Biochemist: This site on an Alkalimonas transcriptional regulator of the Spx/MgsR family mixes charged side chains, polar loops and patches of nonpolar surface. An antibody has to compensate for the water it strips from those polar groups. Which side chains can do that?

The target sequence is: MITLYGIPNCDTIKKARRWLEQQQEPYQFIDYREQPLGKEQLQAAIEELGYDKVLNNRSTTYRQLPATDKDKLNSSKALQLLLQHPTLIKRPLLHCSLGYRVGFSEASYQQLLEQLA

The starting antibody Fv is: VH: EVQLVESGGGLVQPGGSLRLSCAASGFTFSDYDMNWVRQAPGKGLEWVGEILSEIEGYTTHYAESVKGRFTISRDDSKNSLYLQMNSLKTEDTAVYYCAREGYNSDGSDGLVNEQMPWGQGTTVTVSS VL: DIVMTQTPLSLSVTPGQPASISCKSSQSLLDSLGVTWLNWVLQKPGQSPQRLIYEVSKRVSGVPDRFSGSGSGTDFTLKISRVEAEDVGVYYCMQDQPYWTFGQGTKLEIK

This is the structural model for those sequences.
């Protein structure tokens, strides 16, 4: 089972969902503003991908955080930031039996589906 | 085919008010932070302020020179950005541009959002 | 408040010759994830500004490879290896961390 986390009206989320539907791949979508990811889920994603992959530093919210929140950034600080500011999670966040992925490209999702087969 | 088109500029006396609009097309407007930038005659570019995307909470920020006098708003259903200018001064005379943030709010690693689209500008003249 | 200082403010170049523009920021533009938030923007005569370079050295698609950006921390350089007539305009360095700040601009003219 593929689970996508994100925000439903986001352009990249719409592209990812449309592509999966065209592949006839079943998936669940979760709006993480309504059903936030828990500490254990975020920690697992960070451990697998690295906090630098999960954390959206291109977000204006991130760039406007106090310097003390960003100083000497590590997995523990990143987890705290993501729990406080879910919009800092890169979208889409995908979870399946093979683990976590961030972002969408047709090539990356095609490779994932081939590995699931 | 990304387009930003400013309107609402004109001549106004000091102390007056004016509202500028920016119509957006060719992209998902609600995904992006939006900015106002101005350029006084013969001068360089000066950032005026921003309004963040819906996902970032529509938070606004302003340059110190306009804080308390200017208000930025947006209507995502109309793909429109607004600048309400009150208590106008002669030093507010400029061409006003709207500009889209170069990065959308999703942080996609595989998509480099290189473009930073700007409108053609609308002229505001504040003089007695 | 981050201050961006450009030198020179004006530059007159013979076609085919190189040009170099310096930009200094009042504080580091490097963030905690290793991204340096420095852009170069060109405003050609009678046109709206356009981004040439982002993240110090990355060219926007369609920008000729004669444009190159370099630098780190607080010191940045835009180089044009061979100036052409279409390169005339005003060049701004710009940072967007967290709000936009522009340098004063460097006007490039052809001799």
């Amino acid at each position: 089972m593929i689970t996508l986390y994100g925000i439903p009206n986001c352009d990249t989320i719409k592209k990812a969902r449309r592509w999966l539907e065209q592949q006839q791949e079943p998936y669940q979508f979760i709006d993480y503003r309504e059903q936030p990811l828990g500490k254990e889920q975020l920690q697992a994603a960070i451990e697998e991908l690295g906090y630098d992959k999960v954390l959206n530093n291109r977000s204006t919210t991130y760039r406007q955080l106090p310097a003390t929140d960003k100083d000497k950034l590590n997995s523990s600080k990143a987890l705290q930031l993501l729990l406080q500011h879910p919009t800092l999670i890169k979208r889409p966040l995908l979870h399946c039996s093979l683990g976590y992925r961030v972002g969408f490209s047709e090539a990356s999702y095609q490779q994932l589906l081939e590995q699931l087969a | 085919e990304v387009q930003l088109v400013e309107s609402g500029g004109g001549l106004v006396q000091p102390g007056g008010s004016l509202r500028l609009s920016c119509a957006a097309s060719g992209f998902t407007f609600s995904d992006y932070d939006m900015n106002w930038v101005r350029q006084a005659p013969g001068k360089g570019l000066e950032w005026v302020g921003e309004i963040l995307s819906e996902i970032e909470g529509y938070t606004t920020h302003y340059a110190e020179s306009v804080k308390g006098r200017f208000t930025i708003s947006r209507d995502d259903s109309k793909n429109s950005l607004y600048l309400q200018m009150n208590s106008l001064k002669t030093e507010d005379t400029a061409v006003y541009y709207c500009a889209r943030e170069g990065y959308n709010s999703d942080g996609s690693d595989g998509l480099v959002n290189e473009q930073m689209p700007w409108g053609q500008g609308t002229t505001v003249t504040v003089s007695s | 408040d981050i201050v961006m200082t450009q030198t020179p403010l004006s530059l007159s170049v013979t076609p085919g010759q190189p040009a170099s523009i310096s930009c200094k920021s009042s504080q580091s533009l490097l963030d905690s994830l290793g991204v340096t938030w420095l852009n170069w923007v060109l405003q050609k005569p009678g046109q709206s500004p356009q981004r040439l370079i982002y993240e110090v050295s990355k060219r926007v698609s369609g920008v000729p490879d004669r444009f190159s950006g370099s630098g780190s921390g607080t010191d940045f350089t835009l180089k044009i290896s061979r100036v052409e007539a279409e390169d005339v305009g005003v060049y701004y360095c710009m940072q967007d961390q967290p709000y936009w700040t522009f340098g004063q601009g460097t006007k490039l003219e052809i001799k």

Structural biologist: All structures and binding effects here are computed predictions, not laboratory measurements. Numbering runs sequentially along each chain, not by an antibody scheme. Each design is compared with the parent, the best design up to that point.

Biochemist: Is light-chain L33F a neutral change as far as binding goes?

Structural biologist: Yes, it is predicted to be about neutral, so the parent stays. In CDR-L1, Leu33 rests against target Tyr51, Asp52, Leu55, Asn57 and Leu73. Phenylalanine also reaches target Tyr62, but light-chain Trp37 loses touch with target Asn57, so gains and losses may cancel.

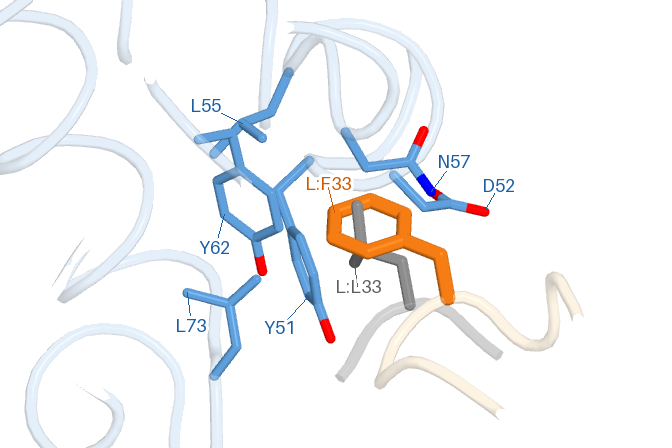
Light-chain L33F, with the old side chain gray, the new one orange, and target Tyr51, Asp52, Leu55, Asn57, Tyr62 and Leu73 blue. In every panel, a dashed line is a polar contact in that particular model; a bond that most other predictions lack is treated as absent in the text.

Biochemist: Is the heavy-chain D31N design going to bind the target worse?

Structural biologist: No, it is predicted to bind better, and it becomes the parent. Asp31 in CDR-H1 hydrogen-bonds to the backbone of target Asp11, but sits near that residue's negative charge. Asparagine keeps the bond and adds another to the backbone of target Asn9. The neutral amide probably helps by relieving repulsion while offering a hydrogen-bond donor.

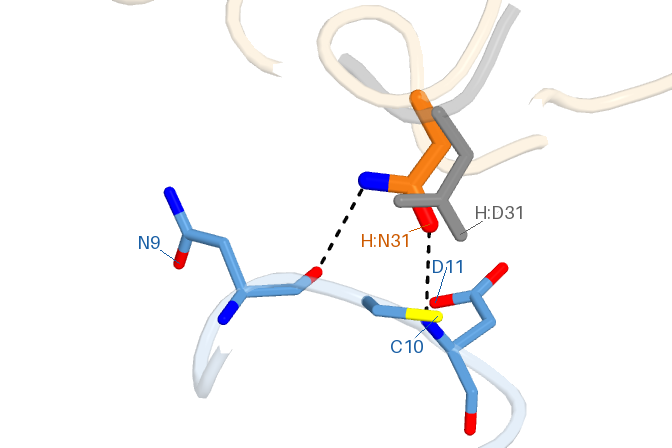
Heavy-chain D31N beside target Asn9, Cys10 and Asp11.

Biochemist: On this parent, might light-chain L33F be expected to bind more poorly?

Structural biologist: No; predicted binding is similar, and leucine stays. The ring adds contact with target Leu55 and Tyr62, while light-chain Asp31 and Trp37 both let go of target Asn57. The extra bulk seems to redistribute contacts without a net benefit.

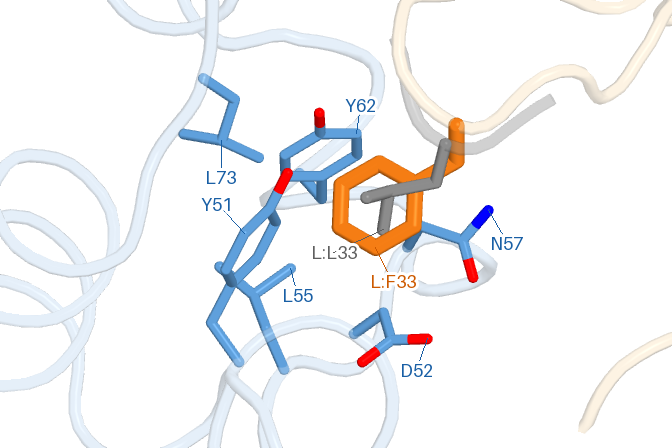
Light-chain L33F among target Tyr51, Asp52, Leu55, Asn57, Tyr62 and Leu73.

Biochemist: Is heavy-chain E56S neutral for binding?

Structural biologist: No, it is predicted to be highly detrimental, and is dropped. Glu56 in CDR-H2 hydrogen-bonds to target Ser59 and Thr61. Serine may be too short to do the same work, but this design has no reliably modelled arrangement, so its contacts cannot explain the loss.

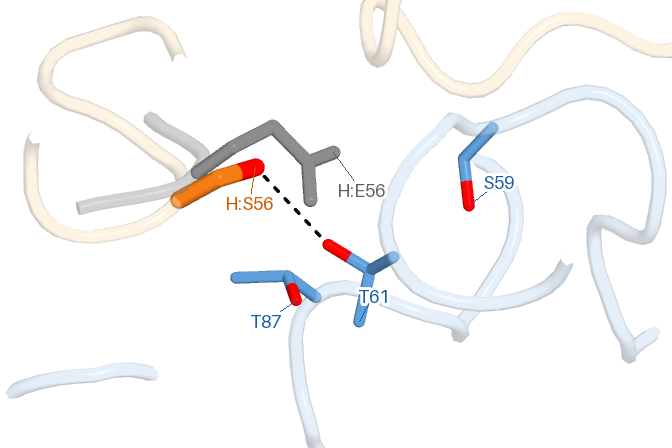
Heavy-chain E56S with target Ser59, Thr61 and Thr87.

Biochemist: Will the light-chain D96L design bind worse?

Structural biologist: No, its modelled binding is better, and the replacement carries forward. Asp96 in CDR-L3 forms a salt bridge with target Arg63, which leucine only grazes. Elsewhere, the backbone of light-chain Pro98 gains a hydrogen bond to target Gln64, and heavy-chain Glu56 switches a bond from target Ser59 to Thr87. The local contacts do not explain the gain; perhaps burying the carboxylate costs more than its salt bridge repays.

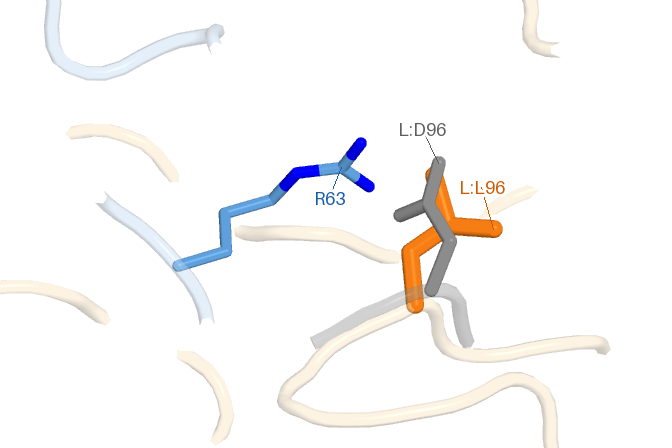
Light-chain D96L beside target Arg63.

Biochemist: Might heavy-chain N31G be expected to weaken binding?

Structural biologist: Yes, poorer binding is expected, so asparagine stays. Glycine gives up the bonds to the backbone of target Asn9 and Asp11 and makes no lasting contact. A new salt bridge between heavy-chain Asp109 and target Arg58 apparently fails to compensate.

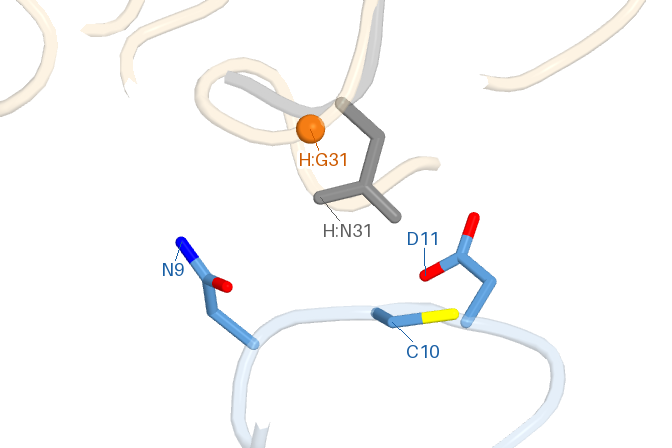
Heavy-chain N31G with target Asn9, Cys10 and Asp11.

Biochemist: Is heavy-chain D106T a neutral replacement?

Structural biologist: No, it is predicted to be beneficial, and this design becomes the parent. In CDR-H3, both residues lie against target Cys10 and hydrogen-bond to target Thr12. Threonine loses aspartate's bond to the Thr12 backbone, and its link to target Arg91 runs backbone to backbone. Heavy-chain Glu54 also gains a bond to target Asn9. A neutral hydroxyl may suit this spot because it is cheaper to remove from water than a carboxylate.

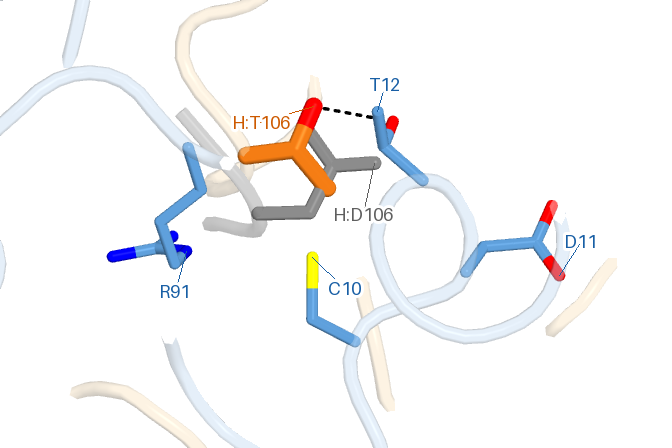
Heavy-chain D106T with target Cys10, Asp11, Thr12 and Arg91.

Biochemist: With that threonine in place, is light-chain L33F going to bind worse?

Structural biologist: No, about equally in the prediction, so the parent is unchanged. Phenylalanine again adds target Leu55 and Tyr62 to leucine's contacts, while heavy-chain Thr106 loses its bond to target Thr12. Leucine appears to supply enough nonpolar surface already.

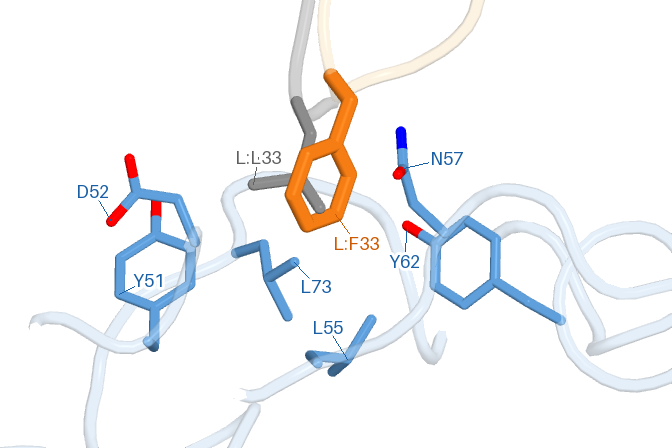
Light-chain L33F near target Tyr51, Asp52, Leu55, Asn57, Tyr62 and Leu73.

Biochemist: Might the heavy-chain L111E design bind more poorly?

Structural biologist: No; binding is expected to be similar, and the replacement is not kept. Leu111 in CDR-H3 has no consistent partner, whereas glutamate hydrogen-bonds to target Thr12 and forms a salt bridge with target Lys15. These may merely repay the interactions with water that glutamate surrenders.

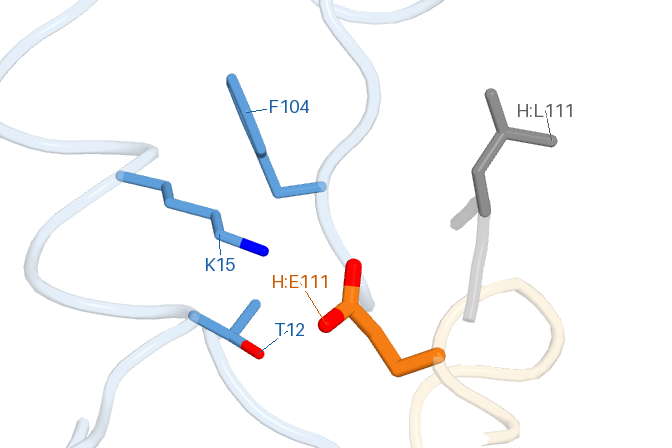
Heavy-chain L111E, with the old binder overlaid on the new pose, near target Thr12, Lys15 and Phe104.

Biochemist: Is light-chain W37D neutral as far as binding goes?

Structural biologist: No, the computed effect is detrimental, so tryptophan stays. This CDR-L1 ring lies against target Asn57, Arg58 and Arg63. Aspartate offers only a salt bridge to Arg63, and the bond between heavy-chain Thr106 and target Thr12 disappears. A broad aromatic face probably serves these arginines better than a small opposite charge.

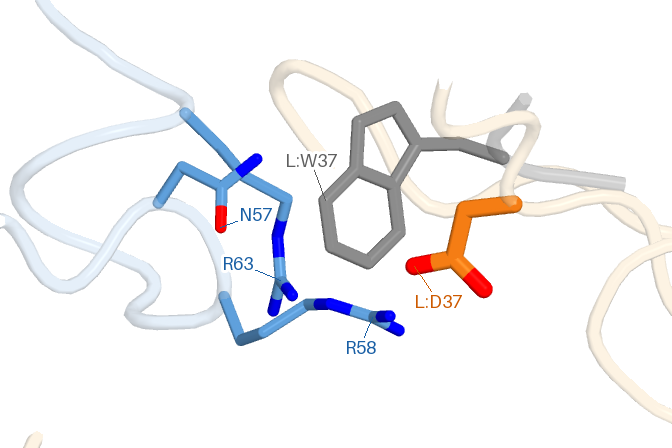
Light-chain W37D with target Asn57, Arg58 and Arg63.

Biochemist: Is the heavy-chain N31S design going to bind worse?

Structural biologist: Yes, it is predicted to bind worse, and the parent stands. Serine has no persistent contact where asparagine bonds to the backbone of target Asn9 and Asp11. Heavy-chain Glu54 also loses its bond to target Asn9. Polarity alone seems insufficient without the amide's reach.

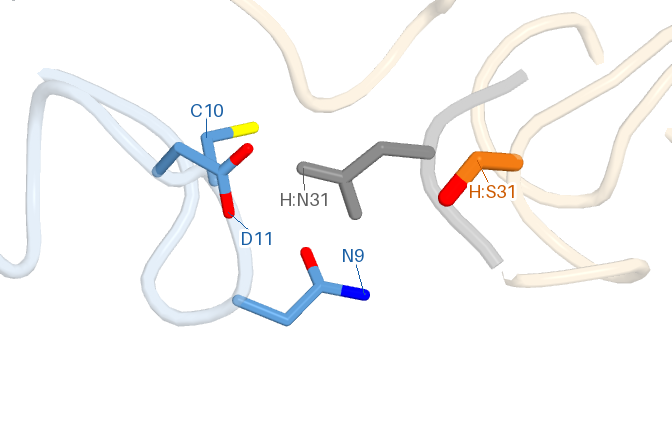
Heavy-chain N31S beside target Asn9, Cys10 and Asp11.

Biochemist: Might heavy-chain E56S be expected to bind more poorly on the present parent?

Structural biologist: Yes, far poorer binding is expected, so glutamate remains. Here Glu56 hydrogen-bonds to target Thr61 and Thr87 and nestles against the latter. Serine keeps only the Thr61 bond, and heavy-chain Glu54 again releases target Asn9. Glutamate's length and carboxylate probably let it span the threonines in a way serine cannot.

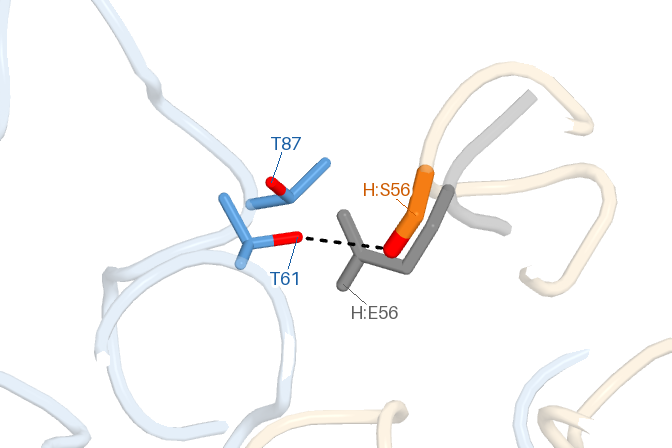
Heavy-chain E56S with target Thr61 and Thr87.

Biochemist: Is heavy-chain S105K a neutral change?

Structural biologist: No, it is predicted to be strongly detrimental, and serine stays. Either residue bonds through its CDR-H3 backbone to target Arg91. Lysine adds a hydrogen bond to target Thr60, but brings a positive charge close to target Arg63. Heavy-chain Glu54 loses its bond to target Asn9, and heavy-chain Glu56 its snug fit against target Thr87. Repulsion and crowding plausibly outweigh the added bond.

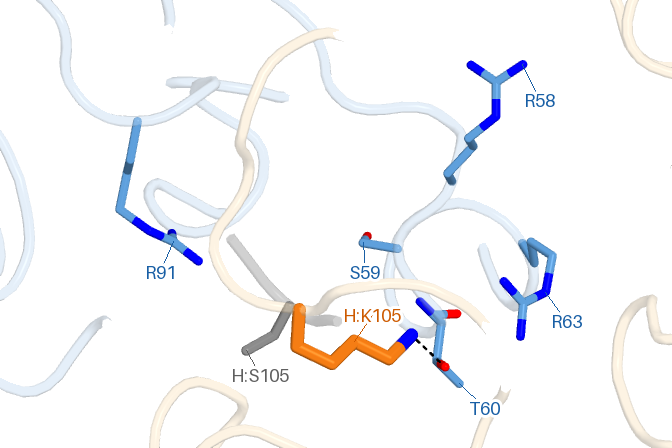
Heavy-chain S105K among target Arg58, Ser59, Thr60, Arg63 and Arg91.

Biochemist: Will the heavy-chain N31P design bind worse?

Structural biologist: Yes, far worse by prediction, so it is set aside. Proline only brushes target Asn9 and Cys10, without asparagine's bonds to the target backbone. Heavy-chain Thr28 picks up contacts with target Asn9 and Lys14, but heavy-chain Ser105 loses its bond to target Arg91. Proline's rigid ring may also distort the loop, which would explain a larger penalty than with glycine or serine.

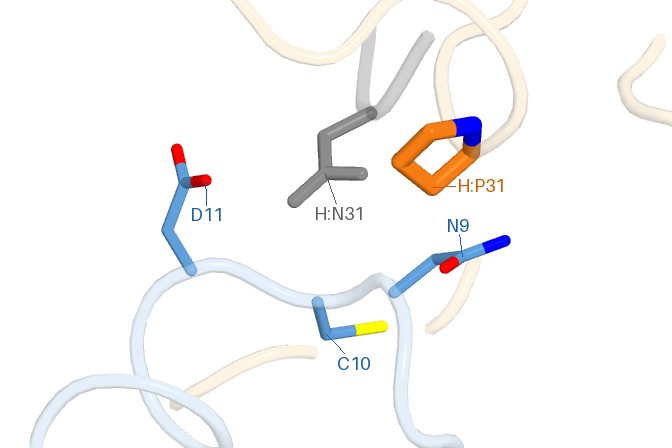
Heavy-chain N31P beside target Asn9, Cys10 and Asp11.

Biochemist: Which design comes out best overall?

Structural biologist: The one combining heavy-chain D31N+D106T with light-chain D96L. It is predicted to bind far better than the start, though its modelled interface is only moderately certain.

Its sequence is: VH: EVQLVESGGGLVQPGGSLRLSCAASGFTFSNYDMNWVRQAPGKGLEWVGEILSEIEGYTTHYAESVKGRFTISRDDSKNSLYLQMNSLKTEDTAVYYCAREGYNSTGSDGLVNEQMPWGQGTTVTVSS VL: DIVMTQTPLSLSVTPGQPASISCKSSQSLLDSLGVTWLNWVLQKPGQSPQRLIYEVSKRVSGVPDRFSGSGSGTDFTLKISRVEAEDVGVYYCMQLQPYWTFGQGTKLEIK

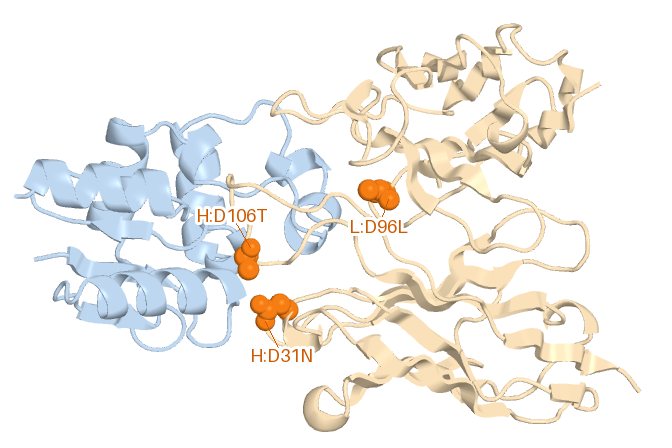
The whole final complex, with the target pale blue, the binder pale orange, and side chains that differ from the start as orange spheres.

Biochemist: So what does this target want from a binder?

Structural biologist: The predictions favor neutral hydrogen-bonding groups facing target Asn9 through Thr12: an amide at heavy-chain position 31 and threonine at heavy-chain 106. They favor a long glutamate at heavy-chain 56, reaching target Thr61 and Thr87, and a small serine at heavy-chain 105, whose backbone meets target Arg91.

Around target Arg63, they prefer light-chain Trp37 and Leu96, both lying against it in the best design, to aspartate at either position. Heavy-chain Glu101 already supplies a salt bridge there, though no replacement tests its value. At light-chain 33, leucine and phenylalanine serve about equally.

The predictions argue against shortening heavy-chain Asn31 or Glu56, placing proline at heavy-chain 31, or bringing like charges near target Asp11 or Arg63. They also caution against counting on an extra contact or salt bridge, which can leave modelled binding no better.